The target was a bacterial DUF4180 domain-containing protein.

Target sequence: MKIKVVKRNNIDVAVVSSDKVLIRDTQSALDFITTVQYETGCNNIALNKEAISDDFFILSSCIAGEILQKFINYRVRFAIYGDFSKYTSNSLKAFMHESNKGNNVYFQSTVSLAINKLSMYDC

Starting minibinder sequence: SPSAALAKELLEELDELEAAVDEILEKMKKKGDEEETREFGYKAWKRLDKLYKIAKKLAKQKDLEGLEKLGEVLEEFKKELDKKQ

Backbone model:
């Protein structure tokens, strides 16, 4: 796990990258949140899509809502960056698009776009 | 077990409801109201995510009465989707 803190618009963003899965359930999501908060003090976190279990994007796995709620409960604004173009489910696409209009969870195609979204608001 | 059999049926029904939501969203996209389509899809996604979680939790608990109540909730959801088609 690699962590870099980027400051933009007077907001600190923890940019995290991993070639291994870090988040697969609510416990691993909590471990991730608390580790990044402890190491950086940041409440705005960007993570590459490959570090999140593929099951997150499968509705019948039923893990996405619980995982995202952990970020909200810990007052962490969260952006996932990577290629989302392969997902064909209309309800998933609608969820991601509408989440991008909110203040808590973002799905962005690049790390630069993720940083931009997170640096517009602070928790 | 009776709770395991009912849980399997309800999870299969949830899969069918997800497919129905996706079909409705496809029709709504053709009508051209992108904001309404995305709002419906977002709410449907969140509702399905919650219902899948409830179904799996009740199955683990072997809570047959809870599963029967969930079946009623899924039937109402199906009626809502049928009105939208």
């Amino acid at each position: 796990m690699k962590i870099k803190v980027v400051k933009r618009n007077n907001i600190d963003v923890a940019v995290v990258s991993s070639d291994k899965v870090l988040i697969r359930d609510t416990q691993s999501a909590l471990d991730f949140i608390t580790t990044v908060q402890y190491e950086t003090g940041c409440n705005n976190i960007a993570l590459n899509k490959e570090a999140i279990s593929d099951d997150f994007f499968i509705l019948s796995s039923c893990i996405a809502g619980e995982i995202l709620q952990k970020f909200i409960n810990y007052r962490v604004r969260f952006a996932i960056y990577g290629d989302f173009s392969k997902y064909t489910s209309n309800s998933l696409k609608a969820f991601m698009h509408e989440s991008n209009k909110g203040n808590n969870v973002y799905f962005q195609s690049t790390v630069s776009l993720a940083i931009n979204k997170l640096s517009m608001y602070d928790c | 077990s009776p709770s395991a059999a009912l849980a399997k049926e309800l999870l299969e029904e949830l899969d069918e409801l997800e497919a129905a939501v996706d079909e409705i969203l496809e029709k709504m996209k053709k009508k051209g109201d992108e904001e309404e389509t995305r709002e419906f899809g977002y709410k449907a996604w969140k509702r399905l995510d919650k219902l899948y979680k409830i179904a799996k939790k009740l199955a683990k608990q072997k809570d047959l009465e809870g599963l029967e109540k969930l079946g009623e909730v899924l039937e109402e959801f199906k009626k809502e989707l049928d009105k939208k088609q």

Nothing here was measured: all structures and outcomes are computational predictions.

## Variant 1: p.Asp49Tyr

Asp49, on the binder's second helix, hydrogen-bonded to the backbone of target Gly65. Replacing it with tyrosine had a positive predicted effect, and this variant became the working design. Tyr49 lay against target Leu59, Cys62 and Gly65 and hydrogen-bonded to the backbones of Cys62, Gly65 and Glu66. Tyrosine probably suited this patch because its ring could cover nonpolar surface while its hydroxyl met exposed backbone.

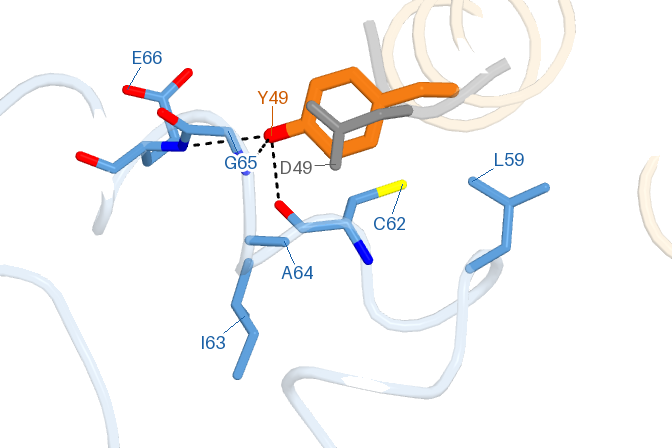
Binder p.Asp49Tyr near target Leu59, Cys62, Gly65 and Glu66, with the old side chain gray, the new one orange and target residues blue. Only one of the repeated predictions is pictured each time, with dashes for its possible hydrogen bonds; only those that persist from model to model count as bonds in the text.

## Variant 2: p.Tyr52Met

One helical turn along, methionine replaced binder Tyr52, which touched target Leu59, Ser60 and Cys62. The modelled interface deteriorated, so tyrosine stayed. Met52 reached Leu59 and Ser60 but missed Cys62, suggesting that the broad ring was useful in this setting.

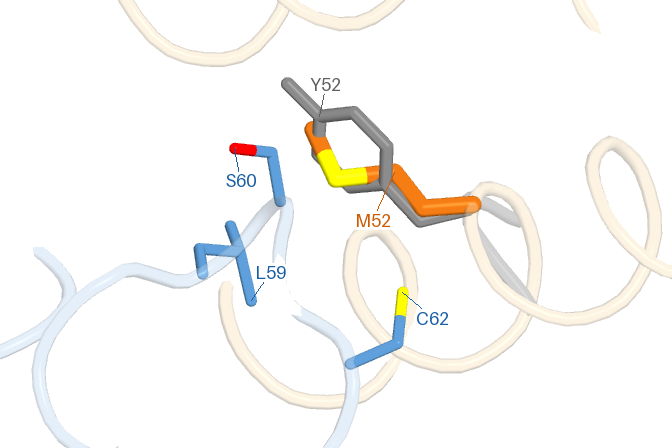
Binder p.Tyr52Met beside target Leu59, Ser60 and Cys62.

## Variant 3: p.Leu25Ile

On the binder's first helix, Leu25 rested against target Asn90 and Ser91. Exchanging it for isoleucine left predicted binding about the same, and leucine was retained. Ile25 touched the same residues, as might be expected of an equally sized nonpolar side chain.

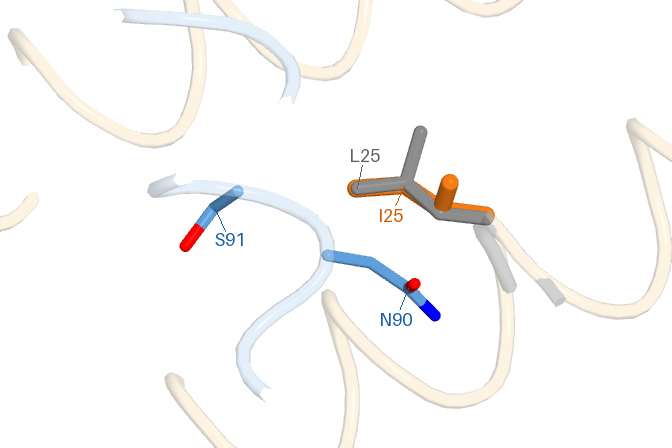
Binder p.Leu25Ile beside target Asn90 and Ser91.

## Variant 4: p.Lys53Ser

Binder Lys53 formed a salt bridge with target Glu66. Serine in its place was predicted to strengthen binding and joined the working design.

Ser53 only grazed target Cys62 and Glu66. Elsewhere, binder Arg38, Trp45 and Tyr49 gained contacts with target Glu98, Leu92 and Leu68, respectively, while binder Asp22 lost some contacts with target Ser89 and Asn90. Removing the long lysine may have let the helix settle differently. Exposed salt bridges often contribute little, because water already solvates both charges well.

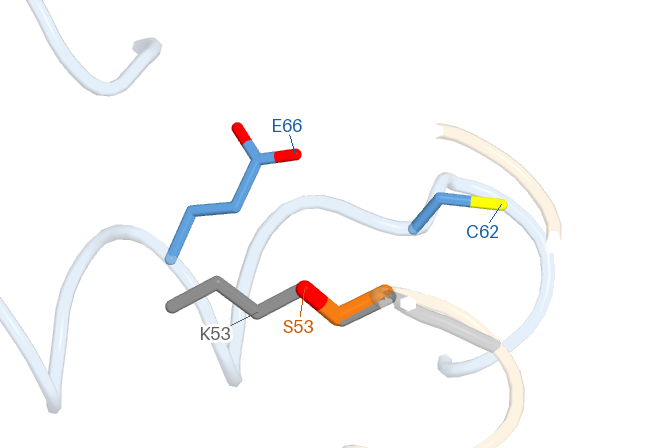
Binder p.Lys53Ser near target Cys62 and Glu66, with the old binder superimposed on the new pose.

## Variant 5: p.Trp45Val, p.Leu48Ile and p.Ser53Ala

Three residues of the binder's second helix changed together. Trp45 had covered target Leu59, Ser91, Leu92 and Phe95, Leu48 had touched Leu59, and Ser53 had hardly reached the target. The predicted effect was strongly negative, and none of the substitutions was kept.

The binder could no longer be placed reliably, leaving its new contacts unknown. Losing tryptophan's large ring from a hydrophobic patch is a plausible cause, although that change was not tested alone.

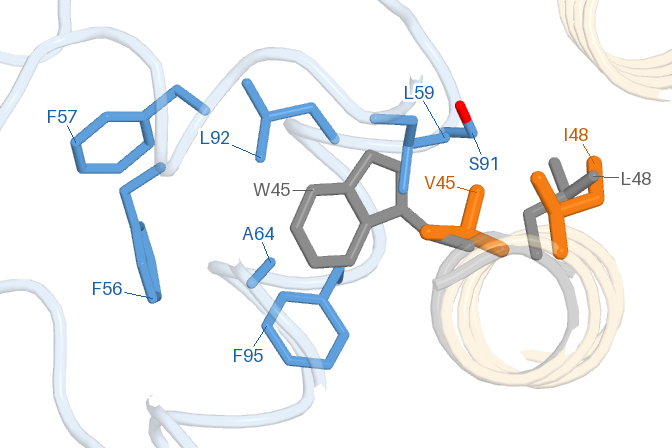
Binder p.Trp45Val and p.Leu48Ile, superimposed on the earlier pose, near target Leu59, Ser91, Leu92 and Phe95.

## Variant 6: p.Glu39Lys

This substitution reversed the charge of binder Glu39, which had no consistent contact with the target. It was predicted to weaken binding and was set aside. Lys39 found no stable partner either. Binder Tyr49 lost touch with target Leu68 and Phe95, while binder Asp22 regained contacts with target Ser89 and Asn90. Any influence of position 39 was presumably indirect.

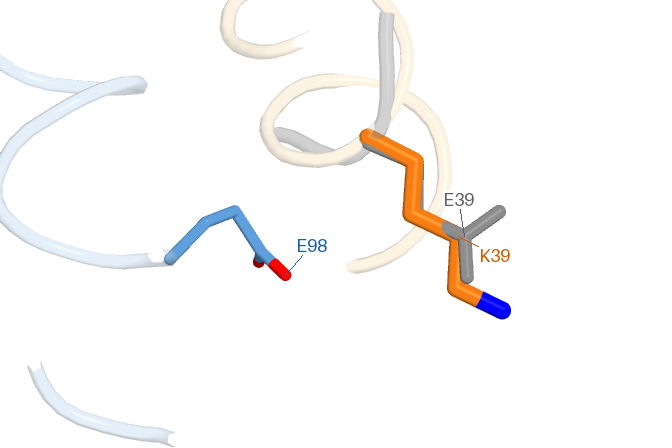
Binder p.Glu39Lys shown with target Glu98.

## Variant 7: p.Leu25Ile

Isoleucine again replaced binder Leu25 against target Asn90 and Ser91, now in a design carrying Ser53. The modelled interface deteriorated sharply, and leucine stayed.

Ile25 kept both partners. Binder Asp22 gained contacts with target Asn90, and binder Tyr49 lost those with target Leu68 and Phe95, but these shifts do not readily explain so large an effect. A substitution tolerated in one design can be costly in a close relative.

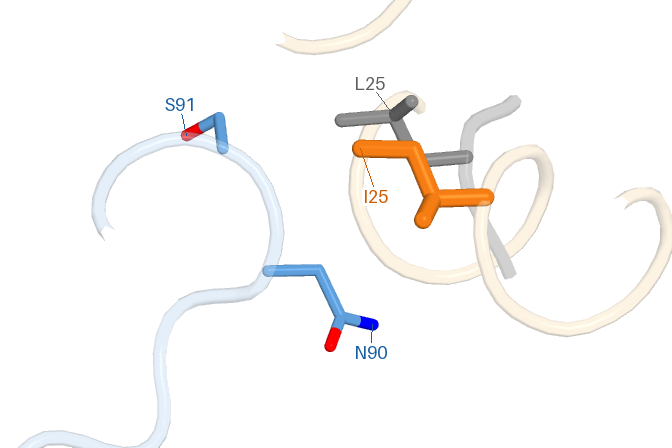
Binder p.Leu25Ile next to target Asn90 and Ser91.

## Variant 8: p.Tyr52Arg

Arginine took the place of binder Tyr52, which lay across target Leu59, Ser60 and Cys62. The change was predicted to weaken binding greatly and was discarded. No dependable binding arrangement emerged. A charged group may have been hard to accommodate on this uncharged patch, where it would shed water without gaining an ionic partner.

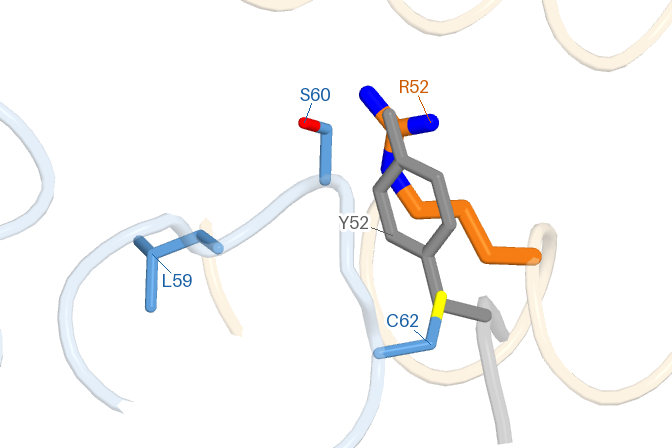
Binder p.Tyr52Arg with target Leu59, Ser60 and Cys62.

## Variant 9: p.Leu25Ser

Binder Leu25, still touching target Asn90 and Ser91, was shortened to serine. The predicted effect was roughly neutral, leaving the working design unchanged. Ser25 scarcely reached either residue, and binder Lys29 lost its hydrogen bond to target Asn90. Neither that bond nor leucine's nonpolar bulk appeared essential.

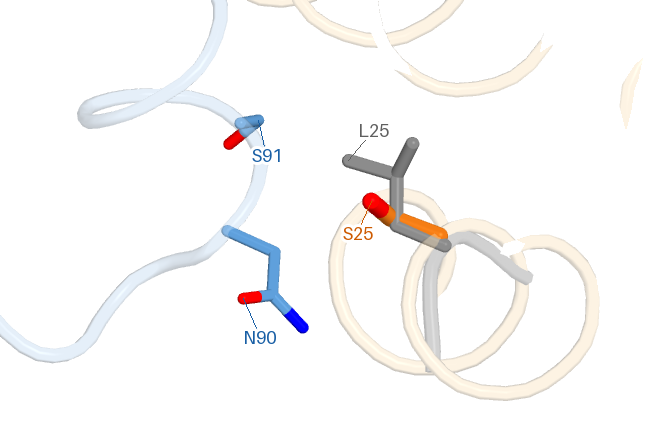
Binder p.Leu25Ser near target Asn90 and Ser91.

## Variant 10: p.Glu26His

Binder Glu26 hydrogen-bonded to target Asn90. With histidine there, the modelled interface deteriorated markedly, so glutamate was retained.

His26 made only glancing contact with Asn90. Among other shifts, binder Lys29 lost its bond to that residue, and binder Arg38 and Trp45 lost packing against target Glu98 and Leu92, respectively. Since the Lys29 bond had been dispensable in variant 9, the likelier cause was losing glutamate, a flexible hydrogen-bond acceptor well suited to an asparagine amide.

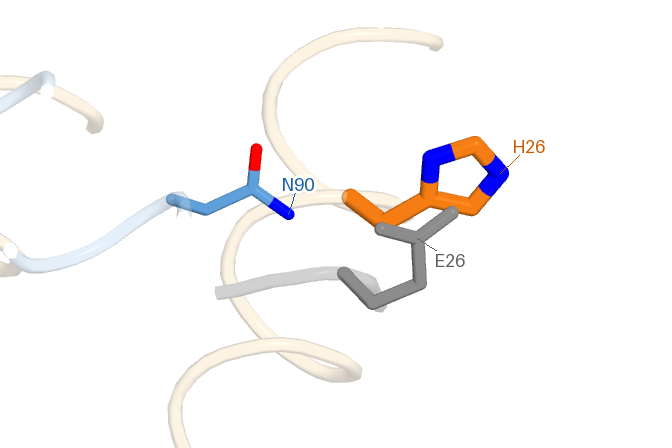
Binder p.Glu26His beside target Asn90.

## Variant 11: p.Arg38Tyr

Binder Arg38 lay against target His97 and Glu98 and formed a salt bridge with the latter, but also sat near the positive charge of target Lys101. The predicted effect of tyrosine was positive, and it entered the working design.

Tyr38 covered target Ala94, His97 and Glu98. Binder Asp22 recovered contacts with target Ser89 and Asn90, although binder Trp45 and Tyr49 lost some packing. Laying a neutral ring along the target helix and removing the repulsion from Lys101 may together have outweighed the salt bridge.

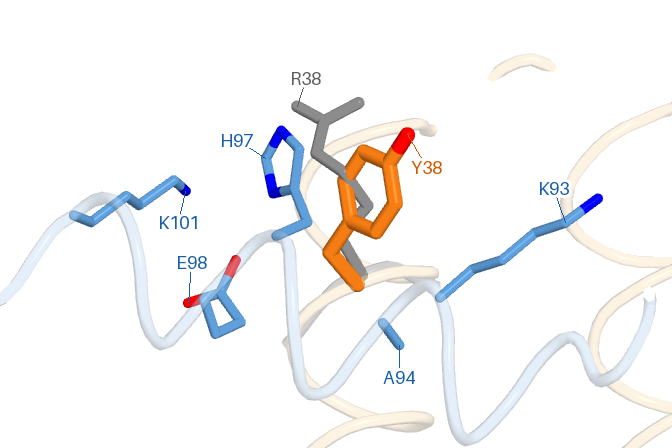
Binder p.Arg38Tyr with target Ala94, His97, Glu98 and Lys101.

## Variant 12: p.Glu18Asn, p.Asp22Tyr and p.Leu48Trp

Before these substitutions, binder Glu18 and Leu48 both touched target Leu59, while binder Asp22 made a network of hydrogen bonds with target Ser89, Asn90 and Ser91. The combination was predicted to weaken binding severely and was dropped.

The complex was too uncertain for contacts to be read. A small carboxylate suits the exposed backbone at the start of a helix, so tyrosine may have disrupted the network there, and tryptophan may have crowded Leu59. The individual effects could not be separated.

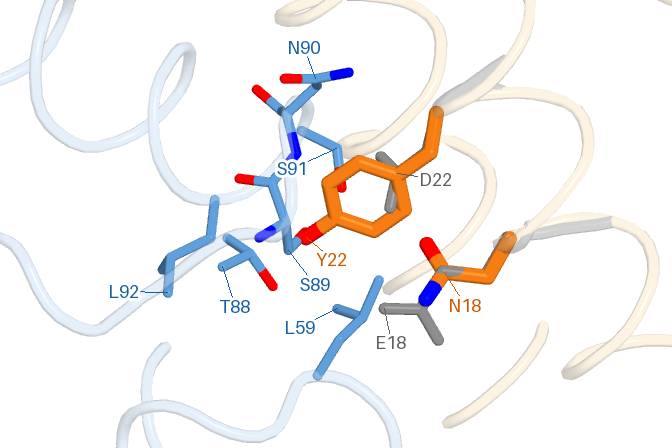
Binder p.Asp22Tyr and p.Glu18Asn, superimposed on the earlier pose, near target Leu59, Ser89, Asn90 and Ser91.

## Variant 13: p.Leu25Ile, p.Tyr42Val and p.Leu48Val

Binder Leu25 had contacted target Asn90 and Ser91, binder Tyr42 target Phe95 and Glu98, and binder Leu48 target Leu59. Replacing all three had a large negative predicted effect, and the working design stood.

Ile25 and Val48 kept their partners, Val42 touched only Glu98, and binder Trp45 regained target Leu92. All three new side chains branch next to the backbone, which helices generally disfavor. That may have mattered more than the modest contact changes.

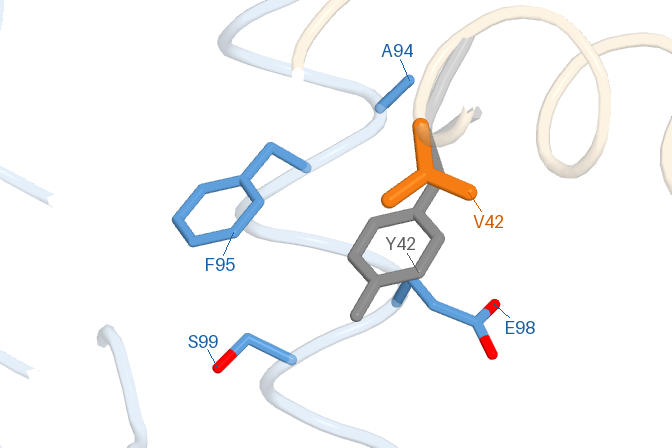
Binder p.Tyr42Val near target Phe95 and Glu98.

## Variant 14: p.Tyr52Met

Methionine was tried again for binder Tyr52, which still touched target Leu59, Ser60 and Cys62. This time the modelled interface was about as good as before, and tyrosine remained. Met52 missed Cys62 just as in variant 2, so that contact alone cannot explain the differing outcomes. With Ser53 and Tyr38 present, the binder perhaps depended less on this ring.

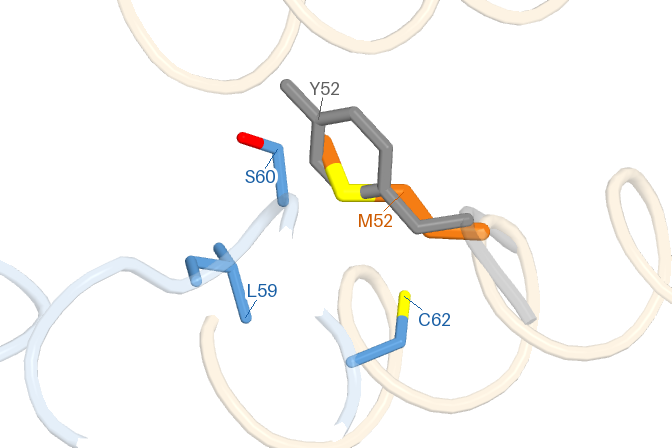
Binder p.Tyr52Met alongside target Leu59, Ser60 and Cys62.

## Variant 15: p.Tyr38Ser

Serine replaced binder Tyr38, which rested on target Ala94, His97 and Glu98. Binding was predicted to weaken, so tyrosine was kept. Ser38 hydrogen-bonded to His97 and Glu98 but packed only against Glu98. Both serine and tyrosine are uncharged, which suggests that the ring's surface coverage had value beyond relieving repulsion.

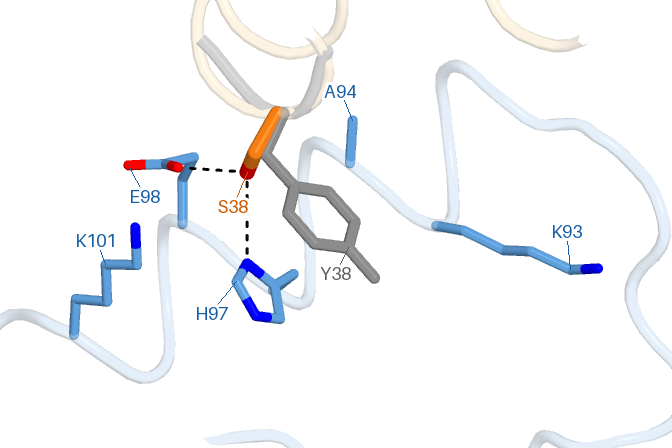
Binder p.Tyr38Ser with target Ala94, His97 and Glu98.

## Variant 16: p.Glu18Gln, p.Glu39Lys and p.Tyr42Ala

Binder Glu18 had touched target Leu59, binder Glu39 had just brushed target Glu98, and binder Tyr42 had lain against target Phe95 and Glu98. With all three replaced, the modelled interface improved, and the substitutions were carried forward.

Gln18 and Lys39 kept much the same contacts, while Ala42 touched only Glu98. Binder Trp45 and Lys46 gained packing against target Leu92 and Phe95, respectively. Alanine, smaller and more favorable to helices than the valine tried earlier, may have let its neighbors approach, and the charge changes may have suited the acidic Glu98. No single substitution can be credited, and p.Glu39Lys alone had been unfavorable in an earlier design.

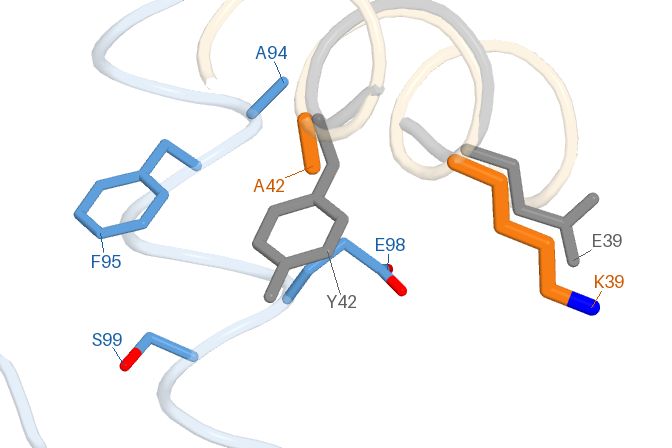
Binder p.Tyr42Ala and p.Glu39Lys near target Phe95 and Glu98.

## The final design

Variant 16 was the best overall, with a confidently modelled interface and predicted binding far better than at the start. It carried p.Glu18Gln, p.Arg38Tyr, p.Glu39Lys, p.Tyr42Ala, p.Asp49Tyr and p.Lys53Ser.

Final sequence: SPSAALAKELLEELDELQAAVDEILEKMKKKGDEEETYKFGAKAWKRLYKLYSIAKKLAKQKDLEGLEKLGEVLEEFKKELDKKQ

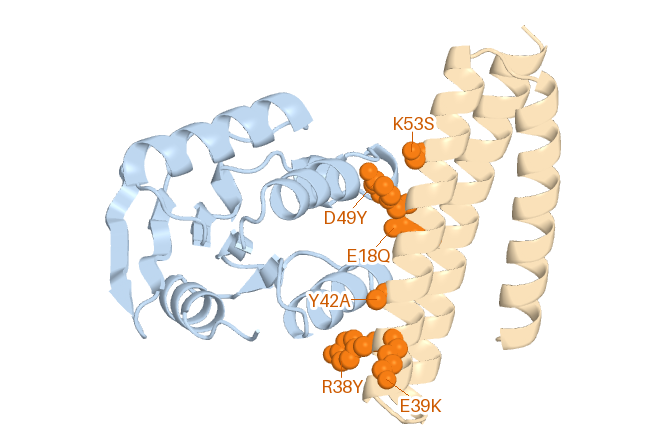
The final complex, with the target pale blue, the binder pale orange and side chains that differ from the start as orange spheres.

## What this target wants from a binder

The predictions favor an aromatic face on the binder's second helix: Tyr49 for the target backbone around Gly65, Tyr38 for the target helix from Ala94 to Glu98, and probably Trp45, supported by Leu48, for the hydrophobic patch around target Leu59 and Phe95. Tyrosine was the safest choice at binder position 52. Small residues suited position 53 and, alongside Gln18 and Lys39, position 42.

On the first helix, the predictions favor hydrogen-bond acceptors facing target Ser89 to Ser91: Glu26 and probably Asp22, which was only changed in combination. They argue against binder Arg52 and His26, and for caution with isoleucine at position 25 or several valines and isoleucines introduced together. The original salt bridges at binder positions 38 and 53 did not need preserving.